# A nanobody interface with a halobacterial output domain-containing protein

The target is a halobacterial output domain-containing protein from Haloferacales, possibly a single domain of it. The site consists mainly of strands and loops, with both hydrophobic and charged side chains.

Target sequence: MSEPLRVFDLRGVYVFRYEGSVPPALESAYNEVEDRYEVSQREDLDALPMPYELVEDPDDFRVRFRGDPPAEVLESAVFVADGPMATTVLCPDSDARERAVAAGGDRVD

Starting nanobody (VHH): QLQLVESGGGLVQAGGSMRLSCAASRNINLYDIGWHRQAPGKQRELVAKIYGGSTYYADSVKGRFTISRDNTKNTVYLQMNSLKVEDTAVYYCAANFLWSDDAYWGQGTQVTVSS

Modelled complex:
Amino acid sequence: MSEPLRVFDLRGVYVFRYEGSVPPALESAYNEVEDRYEVSQREDLDALPMPYELVEDPDDFRVRFRGDPPAEVLESAVFVADGPMATTVLCPDSDARERAVAAGGDRVD
Amino acid sequence: QLQLVESGGGLVQAGGSMRLSCAASRNINLYDIGWHRQAPGKQRELVAKIYGGSTYYADSVKGRFTISRDNTKNTVYLQMNSLKVEDTAVYYCAANFLWSDDAYWGQGTQVTVSS
Repeated sequence: MSEPLRVFDLRGVYVFRYEGSVPPALESAYNEVEDRYEVSQREDLDALPMPYELVEDPDDFRVRFRGDPPAEVLESAVFVADGPMATTVLCPDSDARERAVAAGGDRVD
Repeated sequence: QLQLVESGGGLVQAGGSMRLSCAASRNINLYDIGWHRQAPGKQRELVAKIYGGSTYYADSVKGRFTISRDNTKNTVYLQMNSLKVEDTAVYYCAANFLWSDDAYWGQGTQVTVSS
């Protein structure tokens, strides 16, 4: 059973990865460098052609790595925040998060 | 590594205006970007911060300073009006990661306000 598309509310910027056809209304929200959508107006999410789950507390999908995350974790990540001390990864679903933890990542609350 | 470079500092007379720039080496749309300052003998203090469309200002600069962002240039600005001698400080740009106390810091730019 597939999980719904998750859209993450990152303090008023709505972030997700989507590999399907780009809805015209969302073309300007696509970040090519980061390979994700960054939507600044919540109502623009209505253009998505499928139901989605809005995640208002993304902690259940975050993982922190003190070293470099494995390539497969980085490839699937919705968001990667490189810092001087650690790399934080926002995983797209529960399965991806469990794989990241198994690969040496730390859960964050 | 994210790099931040401040510019625009210098000498200005009290009552004058100045604009500081913080140029980032890559996209910063999901980062808190802030200006901090440190006057001689004082602790570094947050002056202004921007994330998305939200801004914050310290009480000491409200109504005089404006923070803004140019997304096409990965640059954040601090417009400083009605400058006072007590605004004299080294001004630092900082980028904080969402969910982290890790920060990248610029090297700082000196602002000197003369009476």

Numbering is sequential along each chain and follows no antibody scheme. All structures and binding effects described here are computed, not measured. Each trial mutates the binder, building on the best design so far, and mutations carry forward only where stated.

## The hydrophobic strands and the R11 loop

Trial 1 applies N27Q+D32Q+W99Q to the starting design. Binder N27 grazes target N31, D32 forms a salt bridge with target R11, and W99 lies against target L10, P58, R62, F79, T88 and L90. The modelled interaction gets weaker, and no reliable pose emerges. Losing both a charge pair and a large aromatic surface is a plausible cause.

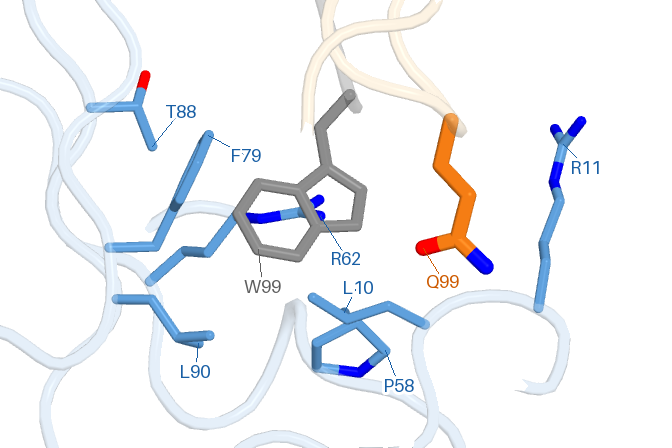
W99Q is shown near target L10, R62, F79 and T88, with the old side chain gray, the new one orange and target residues blue. Only one of the repeated predictions is pictured each time, with dashes for its possible hydrogen bonds; a bond that most other predictions lack is treated as absent in the text.

Trial 2 makes Y51K+L98W. Both original residues contact target L10 and R11, and Y51 also touches target V13 and hydrogen-bonds to the L10 backbone. The result is a weaker modelled interaction with an uncertain pose. Lysine may be repelled by R11, or tryptophan may be too bulky.

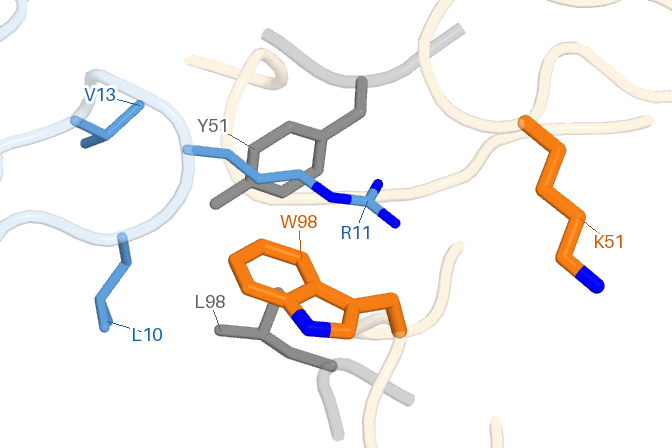
Y51K and L98W appear beside target L10, R11 and V13.

In trial 3, N27Y+W99M+S100E alters the light contact of N27, the broad contact of W99, and a serine without a steady partner. The modelled interaction stays about the same. Y27 meets target N31, E34 and E38, hydrogen-bonding to the last, while M99 only brushes target R62 and E100 finds no partner. Gains at 27 may offset losses at 99.

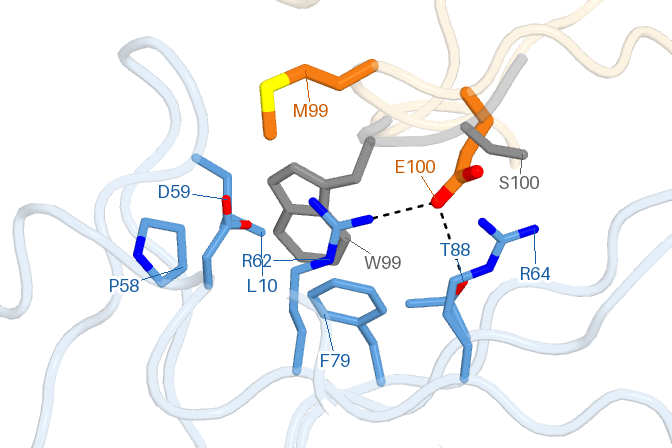
W99M and S100E appear with target P58, R62, R64 and F79.

Trial 4 pairs D32E+G53R, at the salt bridge to target R11 and at a glycine with no lasting contact. The modelled interaction gets stronger, and both mutations are kept. E32 preserves the bridge, R53 reaches target S40 and Q41, and binder L30 gains target R36. Longer side chains probably extend the interface, though neither mutation is tested alone.

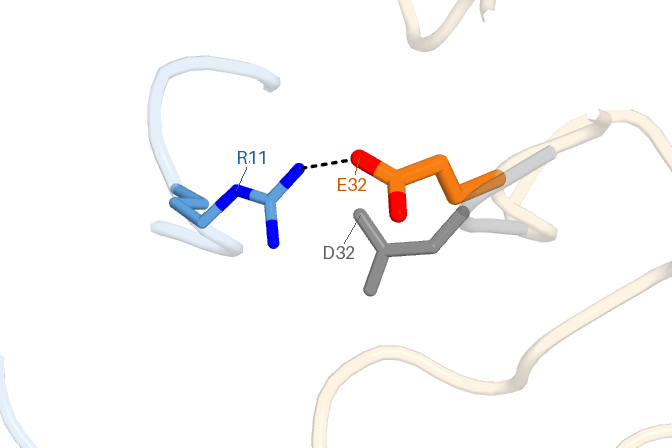
D32E is drawn next to target R11.

## CDR1, CDR3 and the target's F79–M85 segment

Trial 5 introduces L30F+L98G. Binder L30 rests on target V13, V15, R36 and F79, and L98 on target L10 and R11. The modelled interaction weakens, and the binder cannot be placed with confidence. Glycine removes a hydrophobic side chain and may loosen CDR3, while phenylalanine may fit poorly.

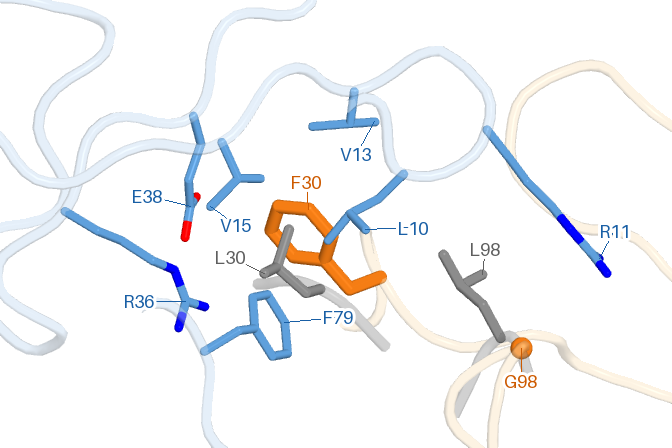
L30F and L98G are shown with target L10, R11, V13, V15 and F79.

Trial 6 changes CDR3 with N96Q+F97K+D102R. N96 has no steady partner, F97 contacts target F79 and A81, and D102 contacts target P84. A much stronger modelled interaction follows, and all three mutations carry forward. K97 retains both contacts and hydrogen-bonds to the target V80 backbone, R102 covers target G83 and P84, and Q96 remains unengaged. Binder S100 gains a hydrogen bond to the target D82 backbone, although binder R26 loses its salt bridge to that residue. Added positive charge plausibly suits this acidic target.

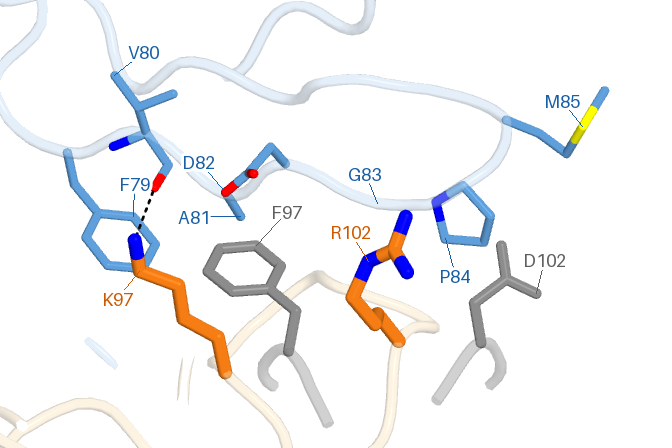
F97K and D102R are shown along target F79 through M85.

Trial 7 tests L30V+W99E. L30 now touches target L10, V13, V15, E38 and F79, while W99 retains its original partners. The modelled interaction becomes much weaker, with no dependable pose. Placing a carboxylate on a largely nonpolar patch is probably costly, and valine may be too short.

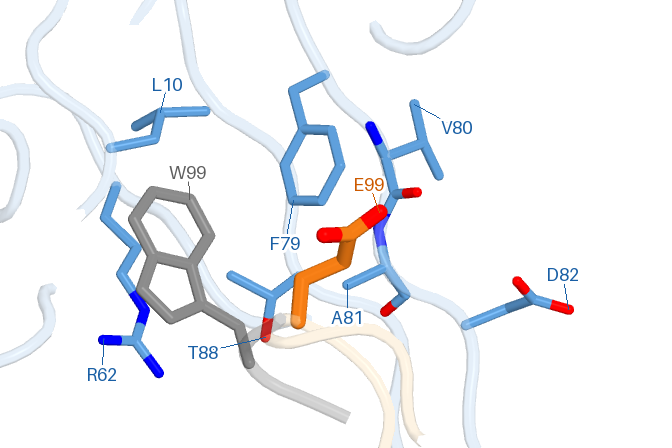
W99E is laid onto the earlier design's pose near target L10, R62, F79 and T88.

## The surface around target L10, V13 and E38

Trial 8 combines R26L+Y51K. R26 forms a salt bridge with target E34, and Y51 sits against target L10, R11 and V13. The modelled interaction is far weaker and the pose unresolved. Both trials containing Y51K fare poorly, suggesting that lysine is unwelcome beside R11, although removing the salt bridge may contribute.

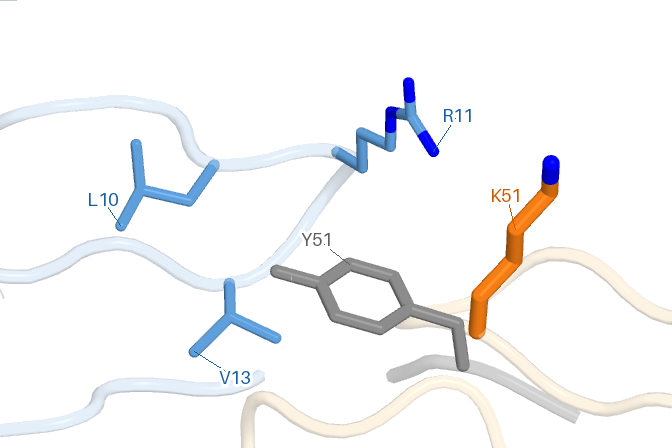
Y51K is drawn with target L10, R11 and V13.

Trial 9, L30F+R102I, replaces the leucine near target V13, V15 and F79 and the arginine on target G83 and P84. The modelled interaction weakens sharply. Yet both new residues keep the old partners, and F30 adds target R36, so the contacts do not explain the result. Crowding or lost charge could be responsible.

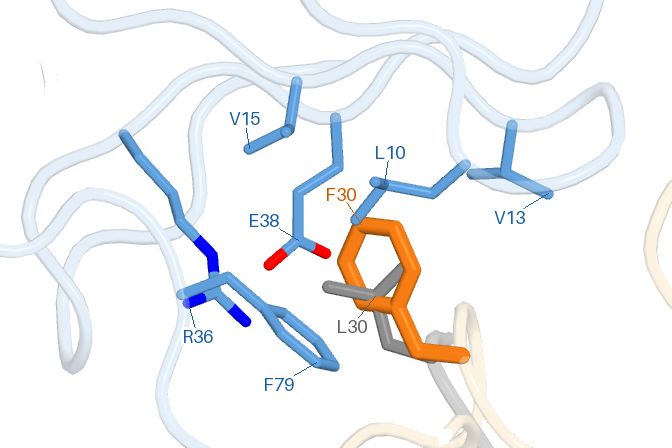
L30F appears among target L10, V13, V15, R36, E38 and F79.

Trial 10 makes N27Y+Y51I+K97M. N27 skims target N31 and E38, while Y51 and K97 hydrogen-bond to the backbones of target L10 and V80, respectively. The outcome is a much weaker modelled interaction. Both bonds disappear, I51 contacts only target R11, and binder E32 loses its salt bridge. M97 still touches target F79 and A81, and Y27 bonds to the target Y30 backbone, but this apparently cannot offset the losses.

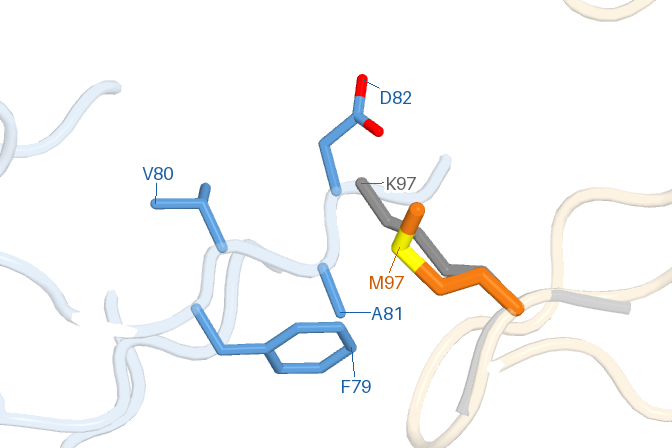
K97M is shown beside target F79, V80, A81 and D82.

In trial 11, N27T+L30M+D101W changes the lightly engaged N27, the leucine on the target strands, and an aspartate that grazes target P84. The modelled interaction gets far weaker. T27 contacts target N31, and M30 keeps leucine's partners. W101 settles on target G83 and P84, which binder R102 loses, and W99 loses target L90. The new tryptophan may displace the arginine and shift CDR3.

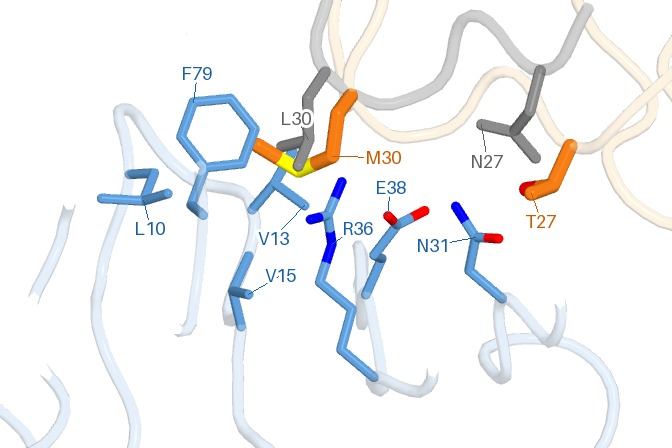
L30M and N27T appear with target V13, V15, N31, E38 and F79.

## CDR2 and the CDR3 contacts

Trial 12 applies R53G+L98V, where R53 touches target Q41 and L98 touches target L10, R11 and F79. A weaker modelled interaction results. G53 makes no lasting contact, V98 only brushes target R11, F79 and A81, and binder R102 loses target P84. The shorter residues probably leave the interface less well filled.

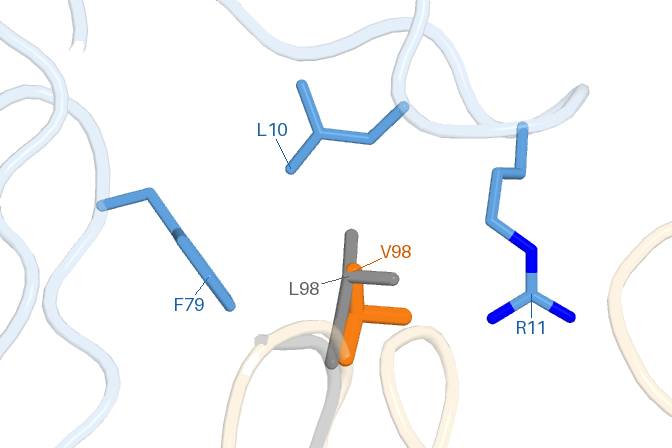
L98V is drawn near target L10, R11 and F79.

Trial 13 makes the single mutation G52A, at a glycine that just reaches target V13. The modelled interaction strengthens, and the mutation is kept. A52 lightly touches target R11, G12 and V13. Its methyl group may fill a small gap or stiffen CDR2.

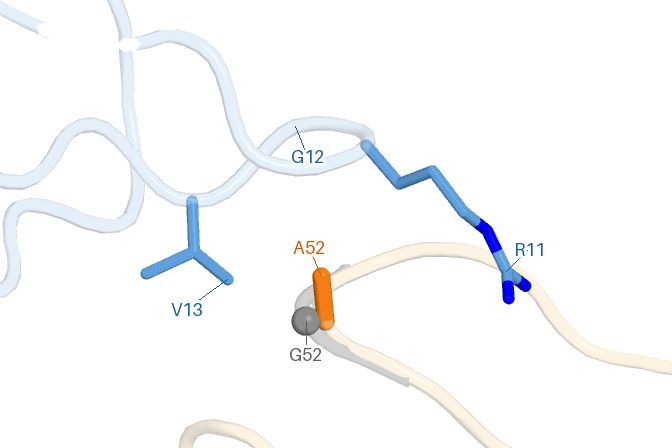
G52A appears beside target R11, G12 and V13.

Trial 14 tests Y51F+R102K. Y51 bonds to the target L10 backbone and contacts R11 and V13, while R102 now has a salt bridge to target D82 and contacts G83 and P84. The modelled interaction is essentially unchanged, so the best design so far stands. F51 retains only target R11, and K102 only target P84. The contacts do not explain this tolerance, but keeping a ring and a positive charge may suffice.

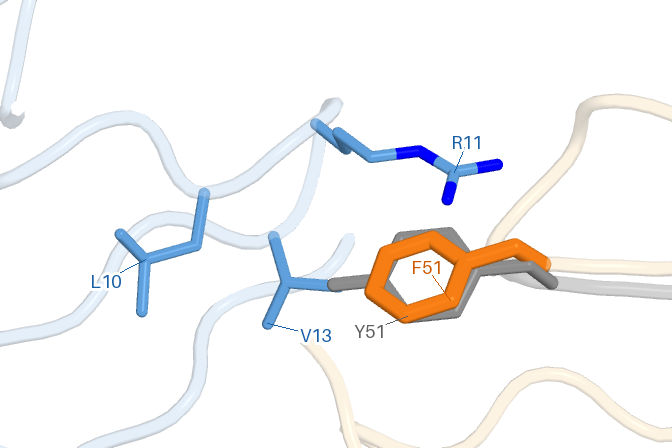
Y51F is shown with target L10, R11 and V13.

Trial 15 introduces R53N+S100K+R102K. R53 grazes target S40 and Q41, while S100 and R102 engage the backbone and side chain of target D82, respectively. The modelled interaction weakens greatly. N53 keeps the light contacts, but K100 only skims target D82 and G83, and K102 disengages. Binder K97 and D101 also lose target A81 and P84, respectively. Because R102K is tolerated in trial 14, S100K is the likelier cause, though it is not isolated.

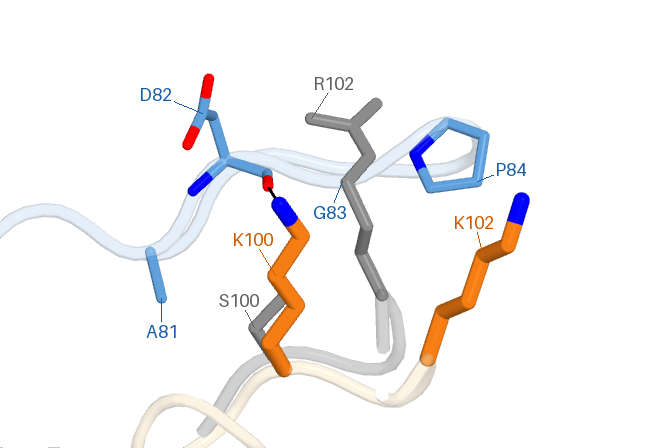
S100K and R102K appear alongside target A81, D82, G83 and P84.

Trial 16 pairs R53V+W99S, changing the arginine near target S40 and Q41 and the tryptophan on the patch around target F79, T88 and L90. The modelled interaction is much weaker, and no reliable pose is found. Serine is probably too small and polar to cover that patch.

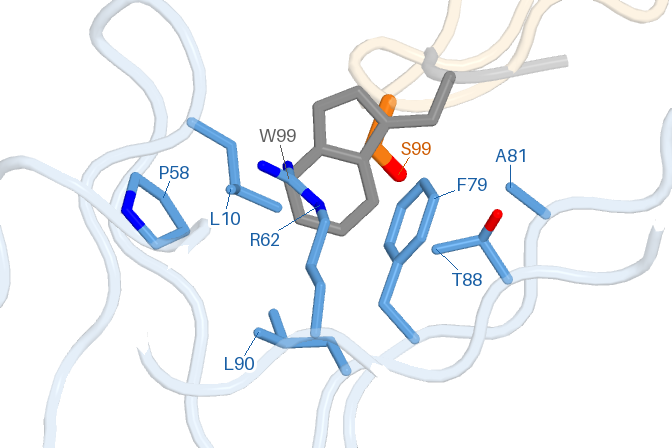
W99S is drawn with target L10, P58, R62, F79, T88 and L90.

## The whole interface

The best design overall comes from trial 13 and carries D32E+G52A+G53R+N96Q+F97K+D102R. Its modelled interaction is much stronger than that of the starting design, and its interface is confidently predicted.

Final sequence: QLQLVESGGGLVQAGGSMRLSCAASRNINLYEIGWHRQAPGKQRELVAKIYARSTYYADSVKGRFTISRDNTKNTVYLQMNSLKVEDTAVYYCAAQKLWSDRAYWGQGTQVTVSS

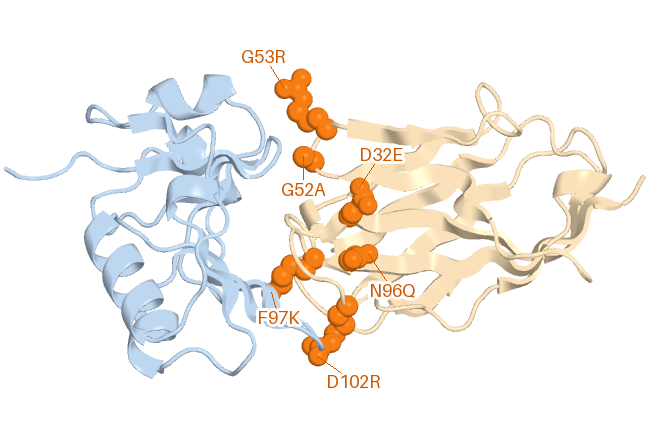
The final complex shows the target in pale blue, the binder in pale orange, and side chains that differ from the start as orange spheres.

The predictions favor a hydrophobic center of binder L30, L98 and W99 over target L10, F79 and their neighbors. Beside target R11, they favor an acidic residue at binder position 32, an aromatic ring at 51 and alanine at 52, with R53 reaching toward target Q41. Binder N29 hydrogen-bonds to target E38 but is never varied. Along target F79–P84, the preferred arrangement is binder K97 and S100 bonding to the backbone, with a positive side chain at 102 near target D82.

The predictions argue against polar or charged replacements for W99, lysine at 51 or 100, tryptophan at 101, and exchanging the leucine at 30 or 98, even for another hydrophobic residue. Only G52A is tested alone, so the other preferences are inferences from combined mutations.